# Side-chain changes in a minibinder against acylphosphatase

The target is an acylphosphatase from the PVC group.

Target sequence: MSAETTHLQARFHGRVQGVGFRFYTIQLARGYAVSGFVRNEADGTVWLEAEGEEAEVKRFLGALREGMSAFIRQCDETYGCREPQFSGFNLG

Starting binder sequence: DEEEKKKLYEKFRQKMLKLLEKAIKFYYGDSSISVEEIKKELSEIEEEIANSPIFDEDDDDPNSEKYRFVMFIGRIFRDIRKLIREGEKR

This is the structural model for those sequences.
Amino acid sequence: MSAETTHLQARFHGRVQGVGFRFYTIQLARGYAVSGFVRNEADGTVWLEAEGEEAEVKRFLGALREGMSAFIRQCDETYGCREPQFSGFNLG
Amino acid sequence: DEEEKKKLYEKFRQKMLKLLEKAIKFYYGDSSISVEEIKKELSEIEEEIANSPIFDEDDDDPNSEKYRFVMFIGRIFRDIRKLIREGEKR
Repeated sequence: MSAETTHLQARFHGRVQGVGFRFYTIQLARGYAVSGFVRNEADGTVWLEAEGEEAEVKRFLGALREGMSAFIRQCDETYGCREPQFSGFNLG
Repeated sequence: DEEEKKKLYEKFRQKMLKLLEKAIKFYYGDSSISVEEIKKELSEIEEEIANSPIFDEDDDDPNSEKYRFVMFIGRIFRDIRKLIREGEKR
């Protein structure tokens, strides 16, 4: 159990690049016990991976969606479970 | 152009704070406040912000007024939604 953590993979569609989305995400993550990264994708989407305890990762994603709600048209998310792979929360 | 953007920041700030005030009143049981109106106004403000010229230029300066505004709207949107959720539970 302690060797595995919840792993979130999310893709955000909308006016998500060039608006401070990645900056907001990194600052928000400081308030949660999550690690991962966020990056712009060539197709205009934003890609996010985050890991941590299930409840914490879900709270983090919910807070992100609520805070950036003006810019997000759609969010595609997938949850898994795996050994932790990230340290801190960075640009990807 | 920069002067026009500063007016937009102030306009949105005032609109959002006024809506937060409505959400607070709803949370504390003011029956004259419609939660459906709050939700509608929230959606309208979000659309107005998303289409604003504030975001027409790709400026990645973390000390910019744009980034500070993004942090502000993120916090207030979350506060409004929390008040709606908690007020509806009563």

All structures and binding effects described here are predicted by computation, and none has been measured.

## 1. Binder positions 60 and 85

Histidine in place of Asp60, with tyrosine in place of Arg85, is predicted to be very harmful. In the parent sequence, the best design so far, loop residue Asp60 forms a salt bridge with the target's Arg22, and Arg85 on helix 3 forms one with the target's Glu66. Neither replacement keeps a steady contact, so lost charge pairing is the likely cost.

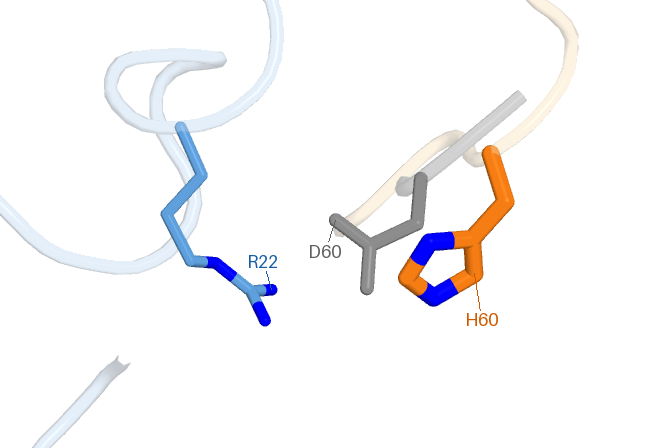
Histidine (orange) in place of binder Asp60 (gray), with the target's Arg22 (blue). Here and below, any dashes link polar atoms that lie close in one sampled model; some don't hold up in repeat predictions, and the text doesn't count them.

## 2. Binder positions 70 and 81

This mutant has tryptophan in place of Val70 and lysine in place of Arg81, and the predicted effect is strongly negative. On helix 3, Val70 rests against the target's Tyr24 and Met68, while Arg81 hydrogen-bonds to the target's Ser69 and Glu66 backbone. The mutant cannot be placed reliably on the target. Tryptophan may be too bulky, or lysine may fail to reproduce arginine's bonds.

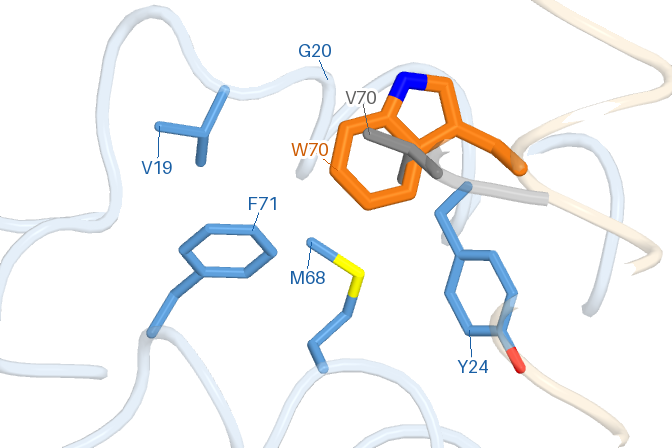
Tryptophan in place of binder Val70, with the target's Val19, Gly20, Tyr24, Met68 and Phe71.

## 3. Binder positions 50 and 71

Putting isoleucine in place of both Ala50 and Met71 is expected to hurt badly. On helix 2, Ile50 keeps a backbone hydrogen bond to the target's Arg15 and adds packing against that residue and the target's Phe71. On helix 3, however, Ile71 loses methionine's contact with the target's Phe23, perhaps through shorter reach. The salt bridge from binder Asp56 to the target's Arg15 also goes.

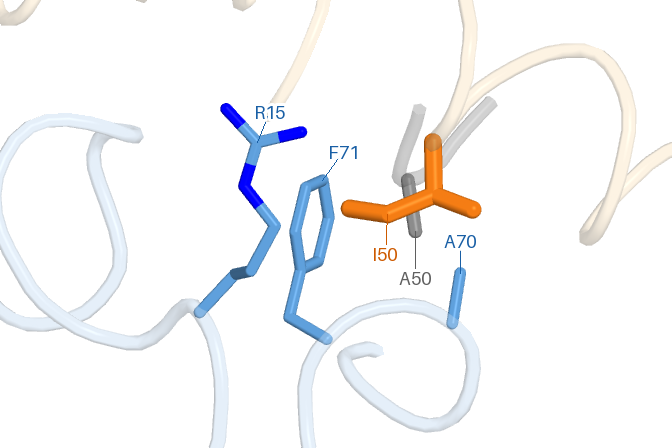
Isoleucine in place of binder Ala50, with the target's Arg15, Ala70 and Phe71.

## 4. Binder positions 55 and 85

With lysine in place of Phe55 and glutamate in place of Arg85, the predicted effect is severely negative. Loop residue Phe55 normally lies against the target's Val19 and Phe71, a hydrophobic patch ill suited to lysine. Glutamate would put a negative charge near the target's Glu66. Either could be responsible, but the mutant's binding position is too uncertain to tell.

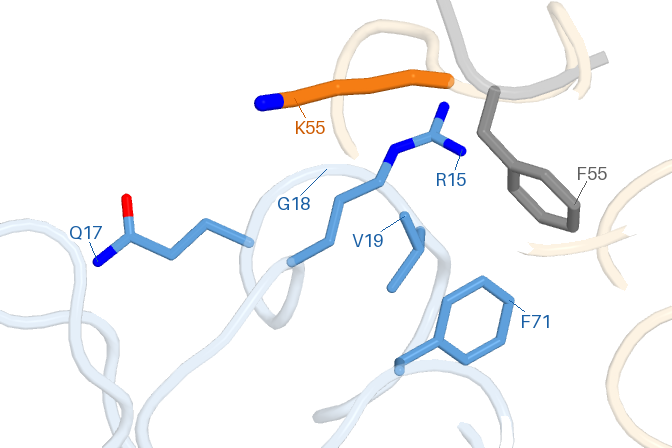
Lysine in place of binder Phe55, with the target's Arg15, Gln17, Gly18, Val19 and Phe71.

## 5. Binder positions 50 and 55

Glutamate in place of Ala50 and tyrosine in place of Phe55 are together predicted to be very harmful. Glu50 gains a salt bridge to the target's Arg73, and Tyr55 still covers the target's Val19 and Phe71. The target's Arg15 loses its bonds to the backbone of binder residue 55 and to binder Asp56. These mixed shifts do not clearly explain so large a setback.

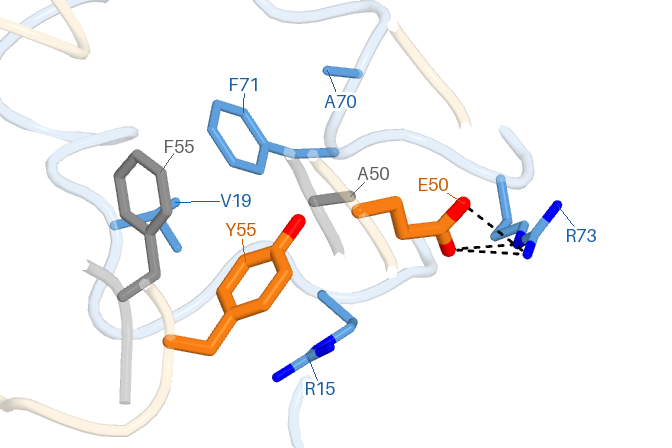
Tyrosine in place of binder Phe55 and glutamate in place of Ala50, with the target's Arg15, Val19, Ala70, Phe71 and Arg73.

## 6. Binder positions 73 and 77

Helix 3 takes lysine in place of Ile73 and leucine in place of Phe77, which is expected to hurt greatly. Lys73 retains contact with the target's Phe71 and bonds to the backbone of the target's Gly67, but burying its charge may be costly. Phe77 only grazes the target, and Leu77 makes no lasting contact. Binder Arg78 also loses its hydrogen bond to the target's Tyr32.

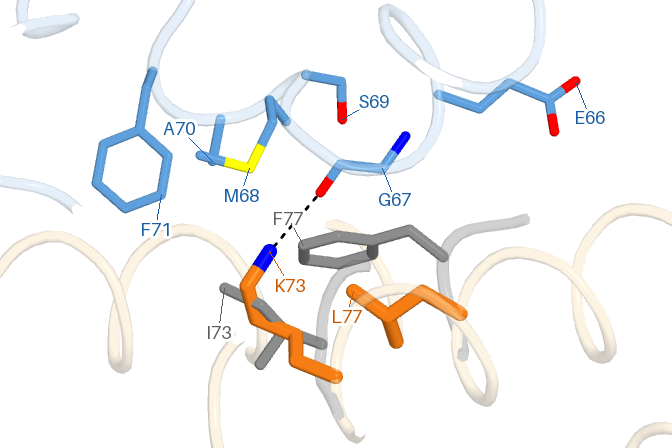
Lysine in place of binder Ile73 and leucine in place of Phe77, with the target's Glu66, Gly67, Met68, Ser69, Ala70 and Phe71.

## 7. Binder positions 67 and 73

Asparagine in place of Tyr67, with methionine in place of Ile73, is predicted to be helpful. Both sit on helix 3. Met73 keeps a nonpolar contact with the target's Phe71, while Asn67 still touches the target's Phe23 but no longer its Gly20.

The larger difference is in the binder's loop. Asp58 now hydrogen-bonds to the backbone of the target's Val19 and Gly20 and pairs with the target's Arg22. Binder Asp56 and Lys66 release the target's Arg15 and Gly18, respectively. Removing the tyrosine ring may make room for this arrangement, although neither change is tested alone. This mutant becomes the parent sequence.

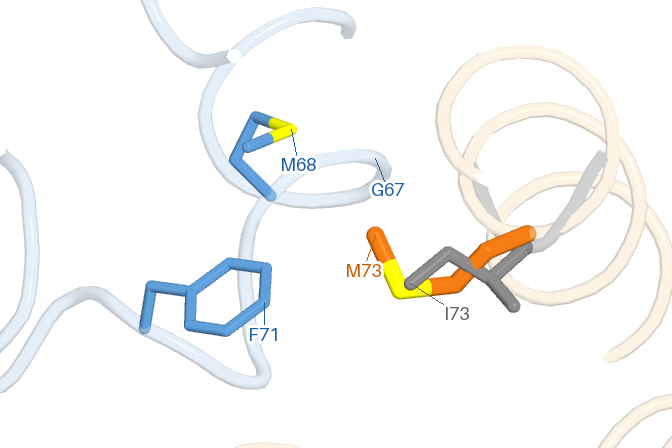
Methionine in place of binder Ile73, with the target's Gly67, Met68 and Phe71.

## 8. Binder positions 46 and 55

For leucine in place of Glu46 and histidine in place of Phe55, the predicted effect is negative. Leu46, on helix 2, still touches the target's Ala70 but cannot make glutamate's hydrogen bond to the target's Ser69. The more polar His55 leans on the target's Arg15, leaving its Val19 and Phe71. Both losses plausibly contribute, and the parent sequence stays.

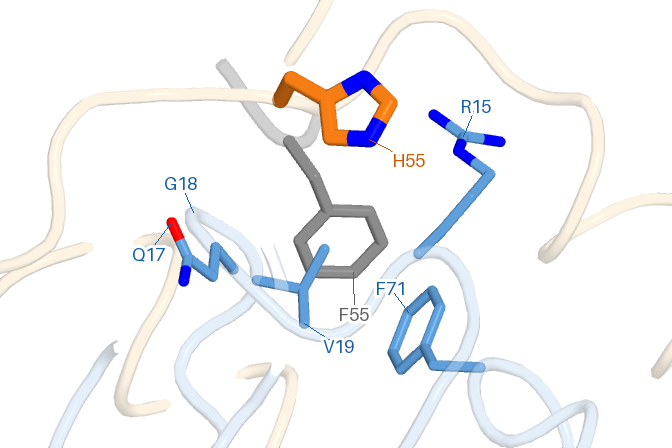
Histidine in place of binder Phe55, with the target's Arg15, Gln17, Gly18, Val19 and Phe71.

## 9. Binder positions 58 and 74

Methionine in place of Asp58 and serine in place of Gly74 are expected to hurt severely. Met58 touches the target's Gly18 but, lacking a carboxylate, gives up aspartate's backbone bonds and salt bridge. On helix 3, Ser74 adds a hydrogen bond to the target's Tyr24, which apparently does not compensate.

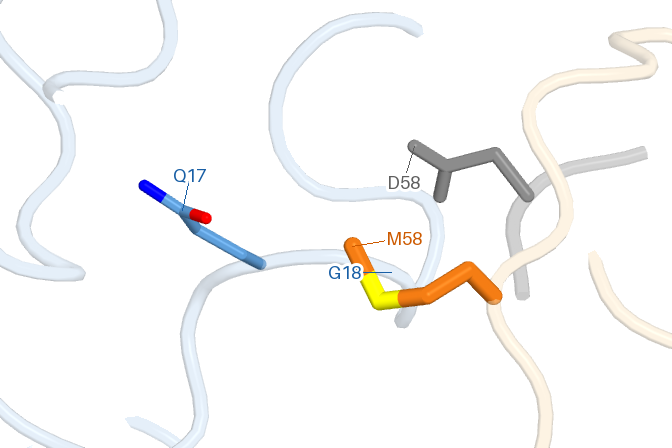
Methionine in place of binder Asp58, with the target's Gln17 and Gly18 and the old binder laid onto the new pose.

## 10. Binder positions 71 and 75

A mutant with phenylalanine in place of Met71 and alanine in place of Arg75 is predicted to be harmful. Position 75, on helix 3, only brushes the target's Tyr24 either way. Like isoleucine earlier, the new phenylalanine keeps the target's Tyr24 and Gln27 but misses its Phe23, suggesting that flexible methionine fits better. Binder Asp58 also loses its bonds to the target's backbone.

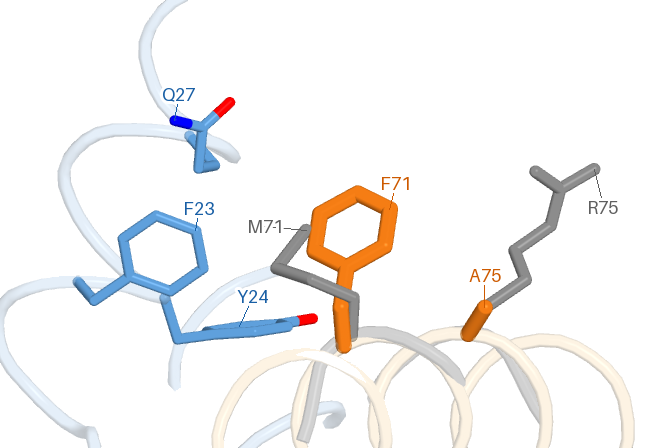
Phenylalanine in place of binder Met71 and alanine in place of Arg75, with the target's Phe23, Tyr24 and Gln27.

## 11. Binder positions 62 and 78

Glycine in place of Pro62, with alanine in place of Arg78, has a strongly negative predicted effect. Gly62 loses proline's contact with the target's Phe23 and may loosen the loop. From helix 3, Arg78 stretches across the target's Ala63, Glu66 and Gly67 and hydrogen-bonds to its Tyr32. Alanine is too short to do this and merely skims the target's Glu66.

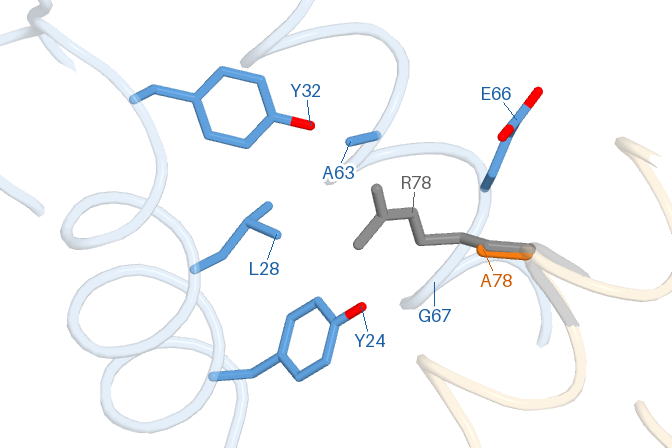
Alanine in place of binder Arg78, with the target's Tyr24, Leu28, Tyr32, Ala63, Glu66 and Gly67.

## 12. Binder positions 62 and 85

Tyrosine in place of Pro62 and glycine in place of Arg85 are predicted to be highly harmful. Tyr62 preserves contact with the target's Phe23, but Gly85 drops the salt bridge to the target's Glu66 and may weaken helix 3. Binder Asp58 again lets go of the target's backbone.

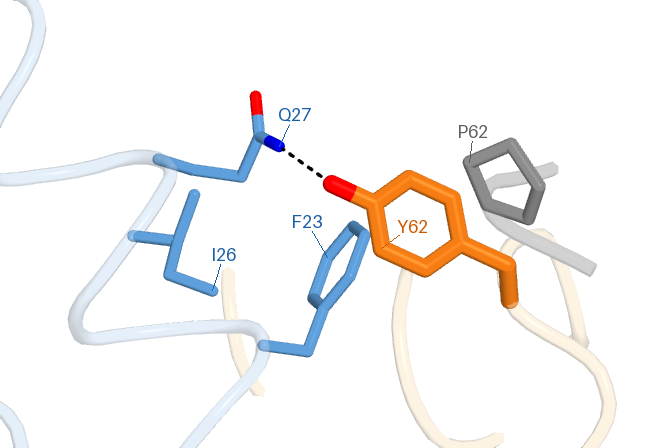
Tyrosine in place of binder Pro62, with the target's Phe23, Ile26 and Gln27.

## 13. Binder positions 57 and 74

Here leucine in place of Glu57 accompanies alanine in place of Gly74, and the pair is expected to hurt a great deal. Loop position 57 hardly meets the target with either residue. Ala74 presses on the target's Tyr24 and Gly67, which glycine only grazes, while binder Phe55 and Asp58 lose hydrogen bonds to the target's Arg15 and Val19, respectively. Given the serine mutant's result, even a small side chain at 74 may displace the binder.

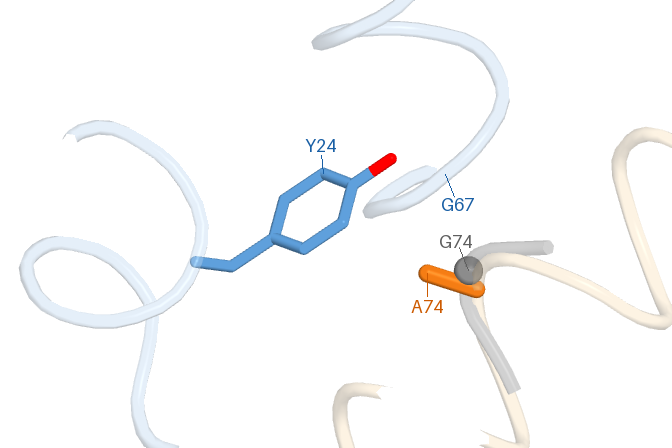
Alanine in place of binder Gly74, with the target's Tyr24 and Gly67.

## 14. Binder positions 62 and 66

Glutamate in place of Pro62, with asparagine in place of Lys66, is predicted to be harmless but brings no clear gain. Glu62 largely leaves the target's Phe23. On helix 3, Asn66 bonds to the backbone of the target's Val19, where lysine has no steady contact. The effects may cancel, or both may be small. The parent sequence is retained.

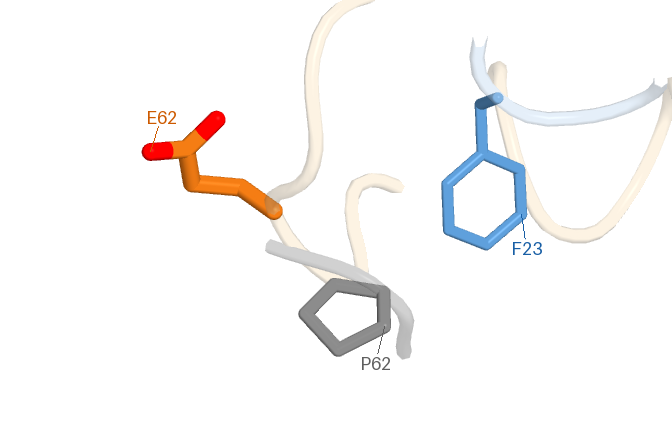
Glutamate in place of binder Pro62, with the target's Phe23.

## 15. Binder positions 58 and 75

The predicted effect of serine in place of Asp58 and tyrosine in place of Arg75 is strongly negative. Tyr75 reaches the target's Leu28, but Ser58 loses the backbone bonds and the salt bridge to the target's Arg22. With the methionine result, this suggests that position 58 needs its carboxylate.

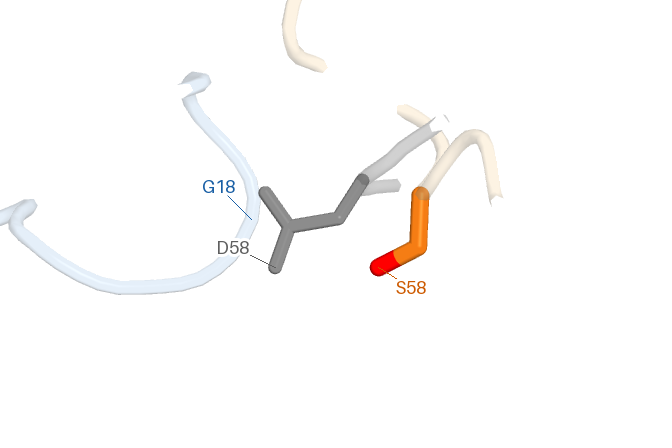
Serine in place of binder Asp58, with the target's Gly18 and the old binder laid onto the new pose.

## 16. Binder positions 49 and 50

On helix 2, leucine in place of Ile49 and tyrosine in place of Ala50 are expected to help. Leu49 keeps the target's Ala70 but leaves its Phe71. Tyr50 spreads over the target's Gly14, Arg15, Phe71 and Arg73, retaining its backbone bond to that Arg15 and adding a bond to the arginine's own backbone. A flat ring with a hydroxyl plausibly suits this aromatic and arginine-rich surface, though the two changes are not separated. Both are carried forward.

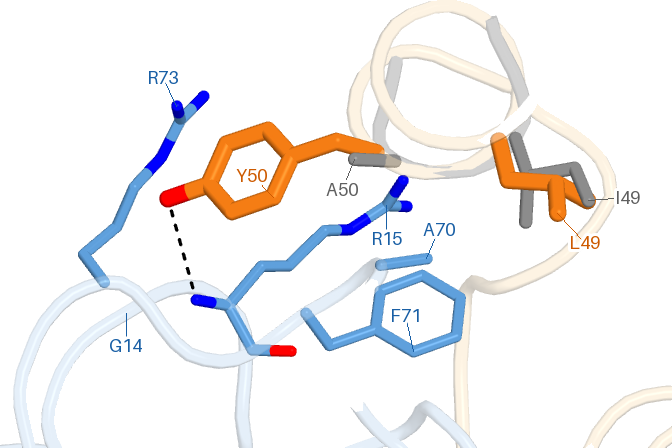
Tyrosine in place of binder Ala50 and leucine in place of Ile49, with the target's Gly14, Arg15, Ala70, Phe71 and Arg73.

## What the predictions favor

The best design overall is mutant 16, which differs from the start by Leu49, Tyr50, Asn67 and Met73. Its interface is confidently modelled, and it is predicted to bind better than the starting binder.

Final binder sequence: DEEEKKKLYEKFRQKMLKLLEKAIKFYYGDSSISVEEIKKELSEIEEELYNSPIFDEDDDDPNSEKNRFVMFMGRIFRDIRKLIREGEKR

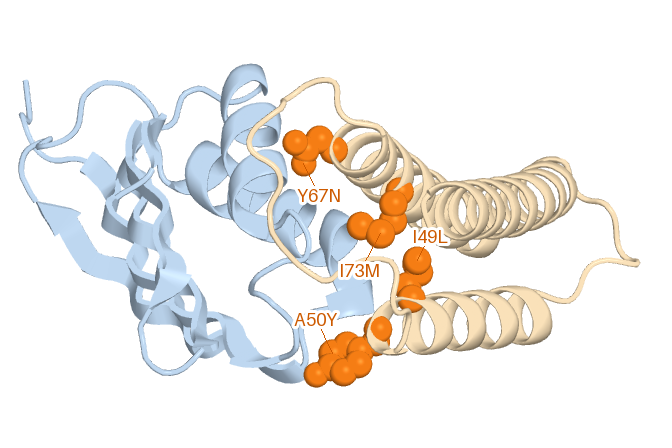
The final complex, with the target pale blue, the binder pale orange and the side chains that differ from the start as orange spheres.

Because every change comes in a pair, preferences at single positions are inferences. The predictions favor covering the target's Phe71 with aromatic or nonpolar side chains, here binder Tyr50, Phe55 and Met73. The target's Phe23 and Tyr24 suit a flexible methionine at binder position 71, flanked by compact Val70 and Asn67, with glycine at 74.

Among polar contacts, they favor binder Asp58 against the target's Gly18 to Gly20 backbone and Arg22, and binder Glu46 beside the target's Ser69. Long, positive arginines at binder positions 78, 81 and 85 complement the target's surface around Glu66.

Changes to avoid are those that remove these charges, add bulk at binder positions 70 or 74, or put more polar residues at 55 or 73. Binder positions 62 and 66 appear more tolerant, at least of glutamate and asparagine together.